Reading the interface between a minibinder and a fimbrial protein

One phenylalanine stands out in the binding site of this target, a fimbrial protein from Enterobacteriaceae. It pairs with a strand of an 87-residue minibinder through its backbone while also touching that strand's hydrophobic side chains. All structures and outcomes here come from computed predictions, with no affinity ever measured.

Target sequence: MKRNKRLFFASALMIAFPLASQAEDLNVDFTANVLATTCSMSIASLDGSTVTGNAASGYTLSFGDVGMDKIALKSAESEKNFKFVANECSASLTNISTKLASSQSASGNYIKNESTATDAATNVGMGFKRKSTSGDTWLTPGSGQIDWTQAERDASTVEMTVALRELTDGAGTMGAFSAKATFDFTYQ

Starting binder: GKPKSPDDNGPDLEVEGNLKDPYTEEEKEEFYQTPEMQKVAKENGLSPNDQKLFFEFYQEVKKADPGMSKLDQIKEAHKIVMEKKKQ

Structure prediction before any mutation:
Amino acid sequence: MKRNKRLFFASALMIAFPLASQAEDLNVDFTANVLATTCSMSIASLDGSTVTGNAASGYTLSFGDVGMDKIALKSAESEKNFKFVANECSASLTNISTKLASSQSASGNYIKNESTATDAATNVGMGFKRKSTSGDTWLTPGSGQIDWTQAERDASTVEMTVALRELTDGAGTMGAFSAKATFDFTYQ
Amino acid sequence: GKPKSPDDNGPDLEVEGNLKDPYTEEEKEEFYQTPEMQKVAKENGLSPNDQKLFFEFYQEVKKADPGMSKLDQIKEAHKIVMEKKKQ
């Protein structure tokens, strides 16, 4: 029978101290709201143009009454300005491109009148360009594209012009005009 | 309510207008039958489309400078028509 040897091991050391956890900091919420880069795009009037509607139902730009002489002369009255407005853009946005979509009514660089009224205007279409583009230089439906500059992205807008033009000089007739343009936006 | 489509097409723009001719056909015919206009049209070989535009330019010149003589207003309108044909 037996009884023990004593060993004194000093225990170690508890000098551990202190372990404050830091609660702080942290976190960071890596919000993985990894949404696609995008903006909510709208169309607004510019320089007194009449633009109505919204993104869900579509927008309407009205020329009102315009004389055929103004269209033939390519006068200011045959042109209206509007703007694209980029809203609620993703913080990661670095580029926006705007493309004028193809149209069944395209004829060269114009979209022809699509009115079905009995007295619809003939030989008239519409062209689109940046407001800053001088001269009669229009985006081609289906391929025409605007790459937003940094200034345009910083201002969240691109200023545009739509113009009524004769498809053949002198051949336009009076009457109702109505045509639709679709714009496709790409965000990066 | 309809569900929102995540679509990159962007907004549509309908463009509408009422393309007017502020002048009656009688007013145009009276202008075209004037001796001054007939002379200018024959001398310069103006097409019917050119002659139609000629009346509209003449009215704009007349509005802009009503003190100019009718013949000078017609000559100025002719310059505008010819300049448009070069574009």

That phenylalanine is target Phe177. The binder strand, Pro11 to Lys20, runs between two stretches of the target and hydrogen bonds to the backbone of both. The binder's third helix lies beside the target helix spanning Met68 to Leu73. Each mutant is made from the current lead, initially the starting binder, and compared with it.

1. Problem: Binder Glu14, in the strand, pairs with the backbone of target Tyr59 and Leu61 and hydrogen bonds to target Ser178. What does Glu14→Leu do? Solution: Predicted affinity stays about the same, and the lead is unchanged. Leucine keeps the backbone pairing and gives up the Ser178 bond for a contact with target Lys180, perhaps an even trade.

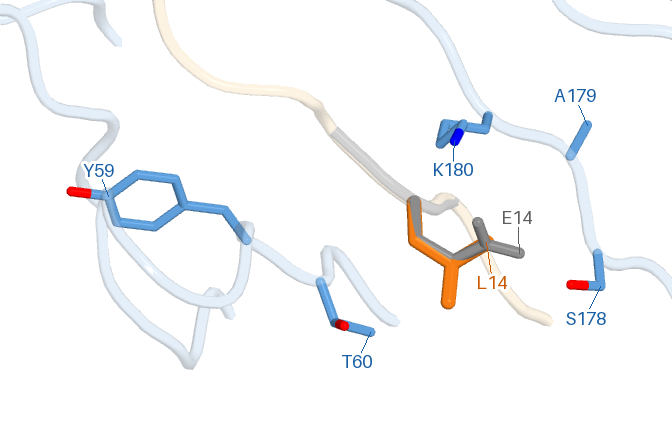
Glu14→Leu, with the old side chain in gray, the new one in orange, and target residues including Tyr59, Ser178 and Lys180 in blue. The close-ups each come from a single predicted structure, whose polar contacts are dashed; only those that persist from model to model count as bonds in the text.

2. Problem: Binder Lys20 ends the strand, resting against target Asp65 and pairing with the backbone of target Val66 and Met68. How does Lys20→Ile fare? Solution: The mutant is predicted to bind about as well and is set aside. Isoleucine makes the same contacts, which suggests that they do not depend on a positive charge.

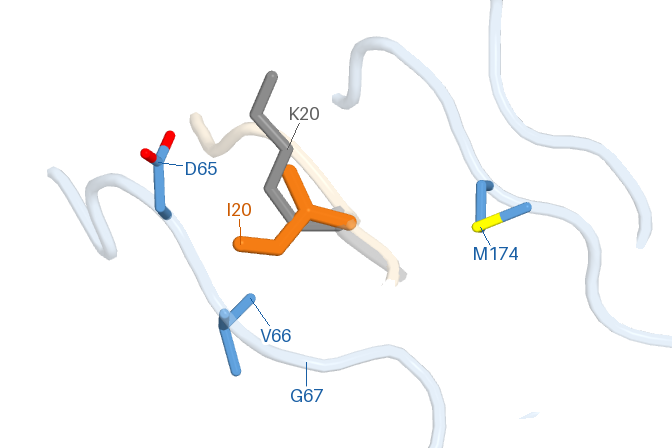
Lys20→Ile beside target Asp65, Val66, Gly67 and Met174.

3. Problem: Binder Gly17, within the strand, shares a backbone hydrogen bond with target Phe177. What follows from Gly17→Leu? Solution: The mutation is predicted to diminish binding, so glycine stays. The mutant cannot be placed reliably on the target, leaving its contacts unknown. The strand's alternating pattern would point a side chain here into the target, where there may be no room for leucine.

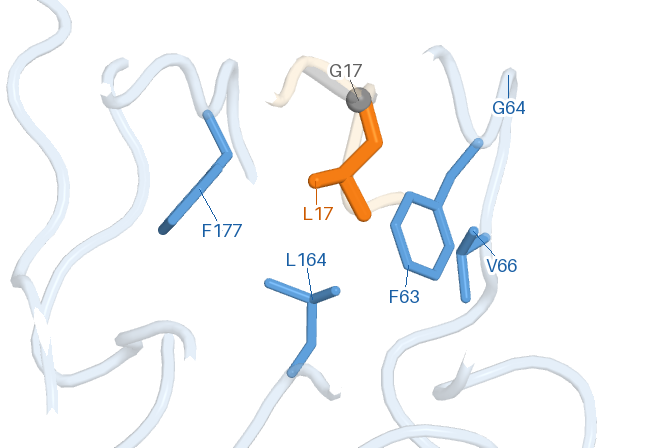
Gly17→Leu with target Phe63, Val66, Leu164 and Phe177.

4. Problem: Binder Lys52, in the third helix, makes no lasting contact with the target in the current lead. Does Lys52→Ser matter? Solution: Predicted binding hardly moves, and lysine is retained. Serine does not engage the target either, so the mutation appears neither to remove nor to add an interaction.

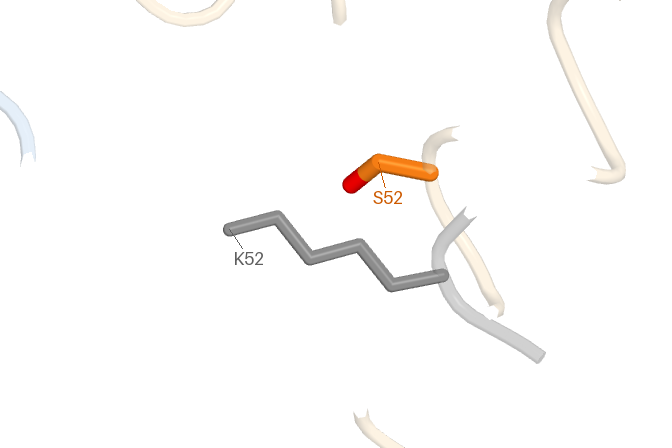
Lys52→Ser, with the old binder laid onto the new pose and no target residue near enough to draw.

5. Problem: Binder Leu19, in the strand, nestles among target Val66, Met68, Ile71, Val124, Met174 and Phe177, and bonds to the backbone of target Gly175. How does this pocket take Leu19→Met? Solution: Predicted affinity holds level, and the lead keeps leucine. Methionine preserves the backbone bond and much of the packing, leaving target Val66 and Val124 while reaching Ala121 and Leu164. The pocket seems to accept either hydrophobic shape.

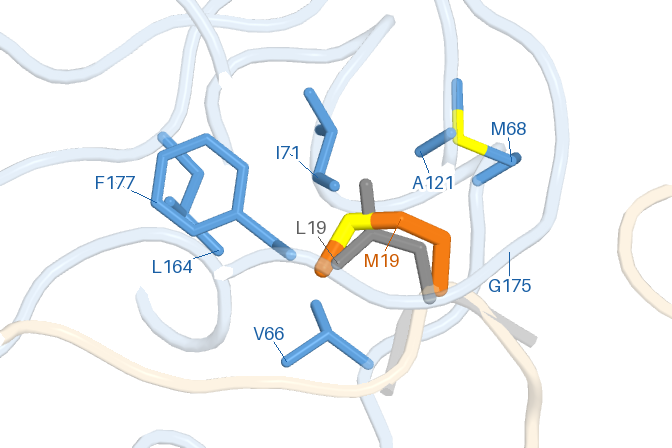
Leu19→Met among target Val66, Met68, Ile71, Ala121, Leu164 and Phe177.

6. Problem: Binder Phe57, in the third helix, leans on target Leu73. What is the effect of Phe57→Met? Solution: This mutant is predicted to bind better and becomes the current lead. Methionine still touches Leu73, while binder Tyr23 now meets target Asp69 and binder Leu53 meets target Asp169 and Gly170. Replacing a rigid ring with a flexible chain may let the binder settle closer.

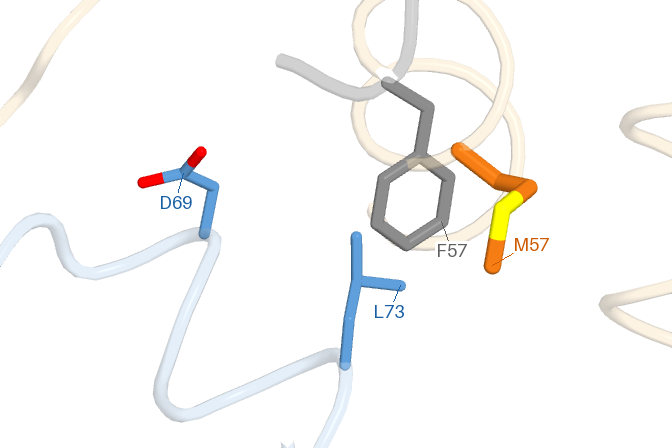
Phe57→Met next to target Asp69 and Leu73.

7. Problem: Binder Glu16, in the strand, touches target Thr60 and Ser62 and pairs with the backbone of target Leu61 and Phe63. What comes of Glu16→Val? Solution: There is no real change in predicted binding, so glutamate remains. Valine keeps those contacts and adds target Ser178. Although valine generally suits strands, the backbone probably does most of the work here.

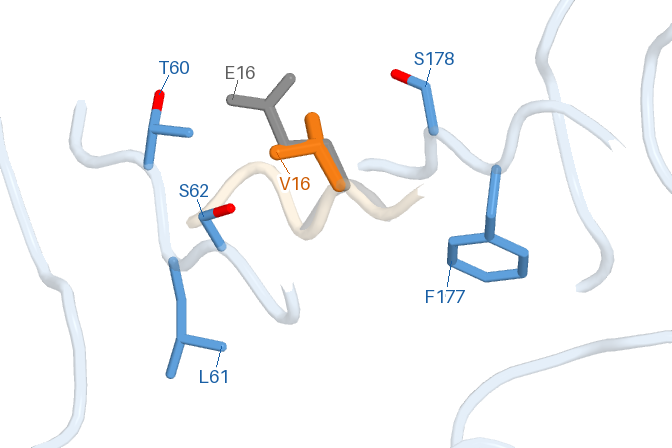
Glu16→Val with target Thr60, Leu61, Ser62 and Ser178.

8. Problem: Binder Asn49, in the third helix, lies against Gly170 and Ala171 in a target loop. How does Asn49→Glu compare? Solution: Predicted affinity falls, and the mutation is dropped. Glutamate touches Gly170 but loses Ala171. Its longer side chain may fit the loop poorly, and its negative charge may be unwelcome near target Asp169.

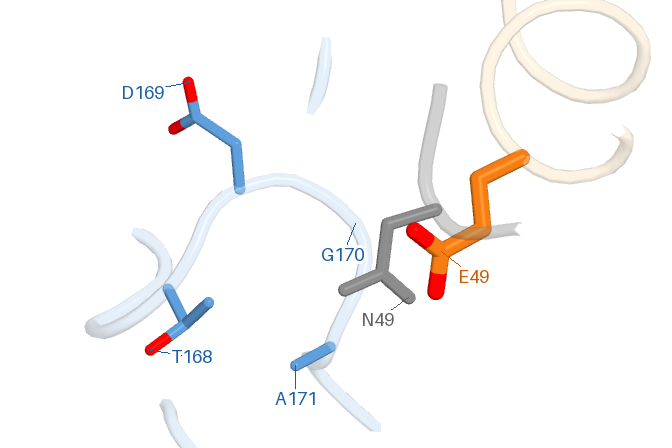
Asn49→Glu by target Thr168, Asp169, Gly170 and Ala171.

9. Problem: Binder Glu14 still bonds to target Ser178 and to the backbone of target Tyr59 and Leu61. What happens with Glu14→Thr? Solution: Mutant and lead are predicted to bind similarly, and the lead stands. Threonine retains only the backbone pairing, which suggests that the Ser178 bond is dispensable.

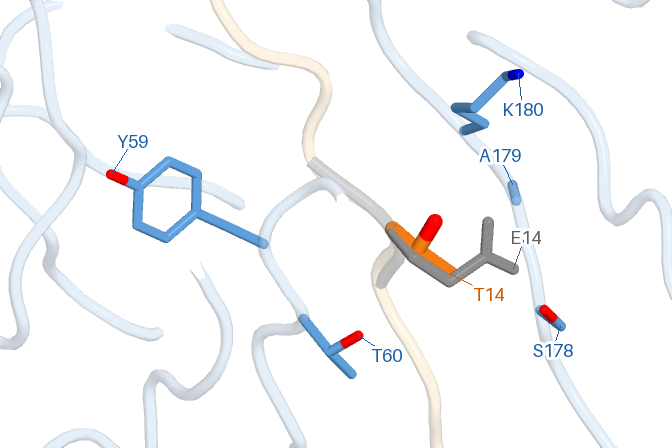
Glu14→Thr near target Tyr59, Thr60, Ser178 and Lys180.

10. Problem: Binder Asn49 offers a small polar side chain to target Gly170 and Ala171. What does the hydrophobic swap Asn49→Ile bring? Solution: It is predicted to diminish binding, so asparagine stays. Isoleucine contacts target Asp169 and Gly170 but, like glutamate, loses Ala171. Charge cannot explain both results, so asparagine's fit against the loop is the likelier common factor.

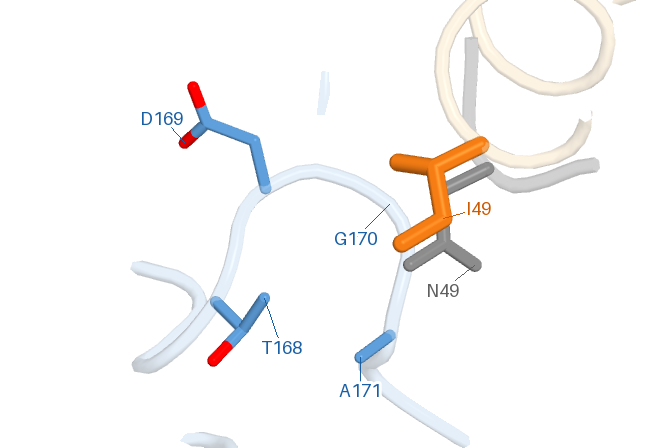
Asn49→Ile alongside target Asp169, Gly170 and Ala171.

11. Problem: Binder Glu14 has the same bonds to target Tyr59, Leu61 and Ser178 as at the start. How does Glu14→Leu fare now that the lead carries Met57? Solution: This time the mutant is predicted to bind worse, and it is discarded. Leucine again keeps the pairing and trades Ser178 for target Lys180, but elsewhere binder Glu56 loses touch with target Leu73. The local contacts do not explain the different outcome, though a shift of the helix might contribute.

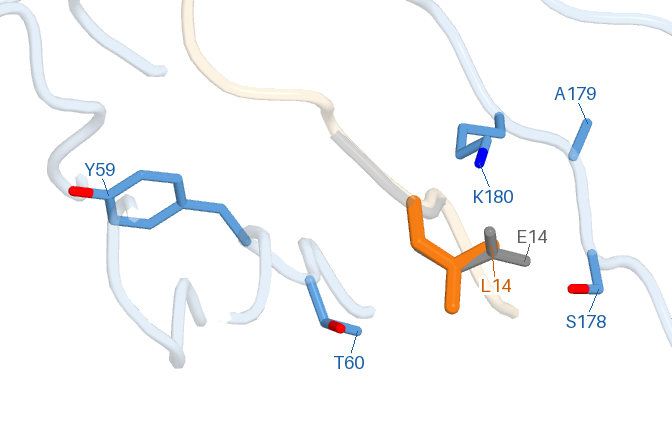
Glu14→Leu with target Tyr59, Thr60, Ser178, Ala179 and Lys180.

12. Problem: Binder Tyr23, in the loop after the strand, rests on target Asp69 and hydrogen bonds to it. What results from Tyr23→Leu? Solution: Predicted affinity falls, and tyrosine is kept. Leucine has no consistent hold on the target, and binder Asn49, Lys52 and Leu53 lose contacts with target Gly170, Gly172 and Ala72, respectively. Tyrosine's ring and hydroxyl may provide an anchor that also helps position the third helix.

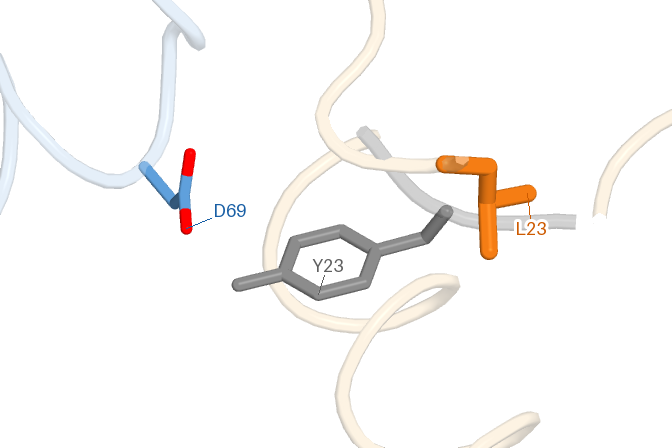
Tyr23→Leu and target Asp69.

13. Problem: In the current lead, binder Lys52 touches target Gly170 and hydrogen bonds to the backbone of both Gly170 and Gly172. What does Lys52→Tyr do? Solution: The mutant is predicted to bind worse and is not carried forward. Tyrosine fails to engage the target, and binder Leu53 parts from target Ala72, Asp169 and Gly170. Lysine's flexible, amine-tipped chain probably suits the loop's carbonyl oxygens. Serine was tolerated in an earlier lead, where lysine lacked these bonds.

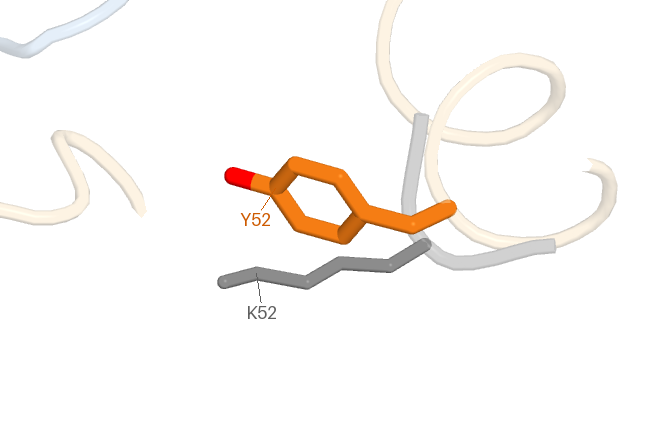
Lys52→Tyr, with the old binder superimposed on the new pose and no target residue close enough to show.

14. Problem: Binder Glu56, in the third helix, sits against target Asp69 and Leu73. How does the interface respond to Glu56→Tyr? Solution: Predicted affinity rises sharply, making this mutant the current lead. Tyrosine spreads across target Met68, Asp69, Ala72 and Leu73, and binder Asp21 also gains contact with Met68. The ring probably covers this largely hydrophobic surface better, while also removing a negative charge beside Asp69. This one mutant cannot separate the two effects.

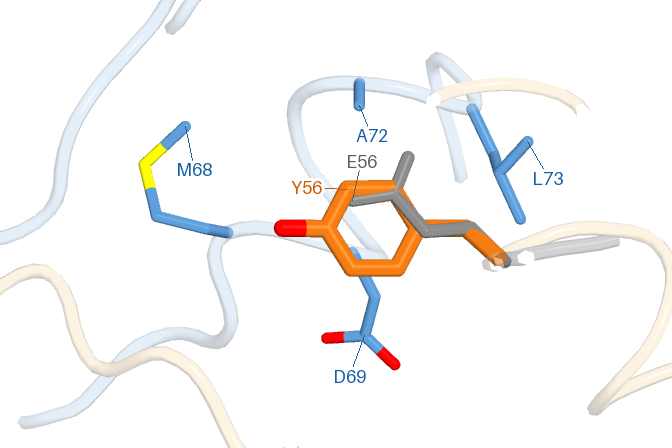
Glu56→Tyr beside target Met68, Asp69, Ala72 and Leu73.

15. Problem: Binder Glu14 continues to bond with target Tyr59, Leu61 and Ser178. What difference does the much bulkier Glu14→Trp make? Solution: Predicted binding is essentially unchanged, and so is the lead. Tryptophan keeps the pairing, loses the Ser178 bond and lies over target Thr60, Ala179 and Lys180, while other strand contacts come and go. Touching more of the target need not raise predicted affinity.

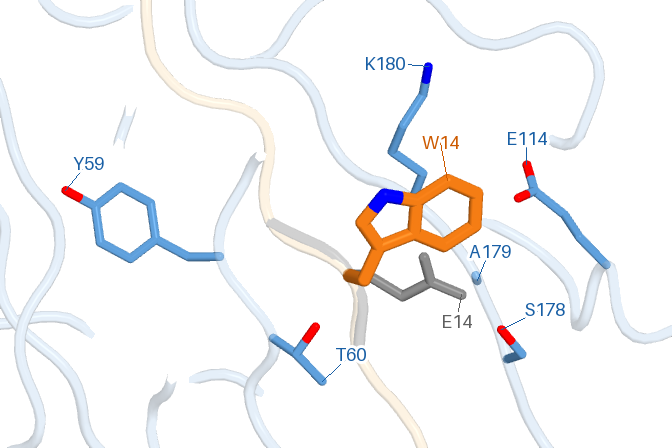
Glu14→Trp with target Thr60, Glu114, Ser178, Ala179 and Lys180.

16. Problem: Binder Glu16 contacts target Thr60 and Ser62 while pairing with target Leu61 and Phe63. Does the charge reversal Glu16→Arg matter? Solution: Predicted affinity stays roughly where it was, and glutamate is retained. Arginine holds the pairing and Thr60 but lets go of Ser62. With acidic, hydrophobic and basic residues faring alike, this position seems fairly indifferent to its side chain.

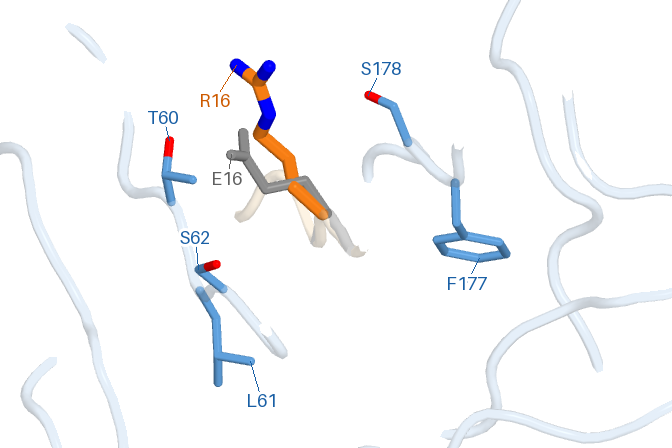
Glu16→Arg near target Thr60, Leu61, Ser62 and Ser178.

17. Problem: Binder Phe54, in the third helix, has no persistent contact with the target. What should we expect of Phe54→Ile? Solution: The mutation is predicted to boost binding and joins the lead. Isoleucine also stays clear of the target. In the fourth helix, however, binder Lys84 gains a backbone hydrogen bond to target Lys74, and binder Lys85 reaches target Asp169, while binder Leu19 and Tyr56 lose target Met68. The effect is presumably indirect, perhaps a repacking of the binder's helices around the smaller side chain.

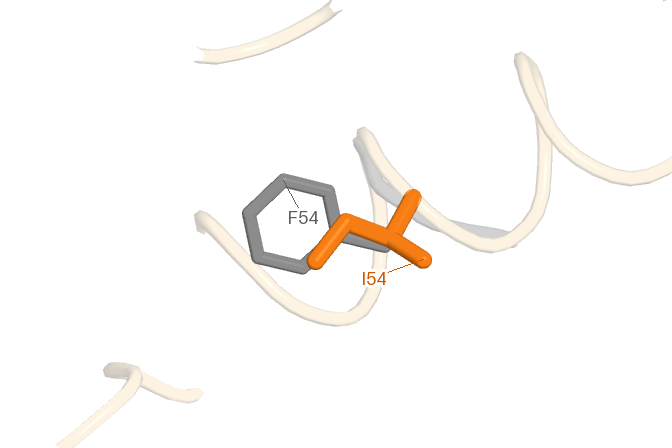
Phe54→Ile, with no target residue near enough to be drawn.

The best design of the series combines Phe54→Ile, Glu56→Tyr and Phe57→Met. It is predicted to bind far better than the starting binder, and its interface is modelled with confidence.

Final binder: GKPKSPDDNGPDLEVEGNLKDPYTEEEKEEFYQTPEMQKVAKENGLSPNDQKLIFYMYQEVKKADPGMSKLDQIKEAHKIVMEKKKQ

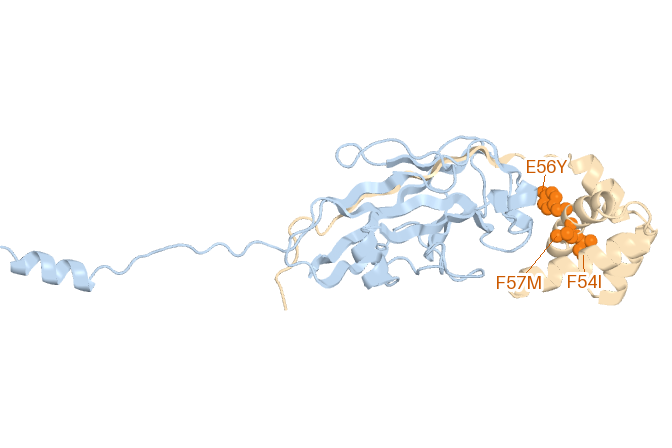
The whole final complex, with the target in pale blue, the binder in pale orange and the side chains that differ from the start as orange spheres.

What does this target want from a binder? The predictions favor a strand paired along both edges, with hydrophobic side chains at binder Pro11, Leu13, Val15 and Leu19. Of these, only position 19 was varied, and methionine serves about equally there. Glycine is preferred to leucine at binder position 17. Binder positions 14, 16 and 20 seem to contribute mainly through the backbone: no replacement raises predicted affinity, and leucine at 14 lowers it in one lead.

Beyond the strand, the predictions favor tyrosine at binder position 56 and flexible methionine at 57 against the target helix, with isoleucine at 54 away from the interface. They also favor keeping binder Tyr23 against target Asp69, and small, polar Asn49 and long, basic Lys52 against the target loop around Gly170. The choices to avoid are an acidic residue at binder position 56, bulk at 17, and replacements at 23, 49 or 52 that give up those contacts.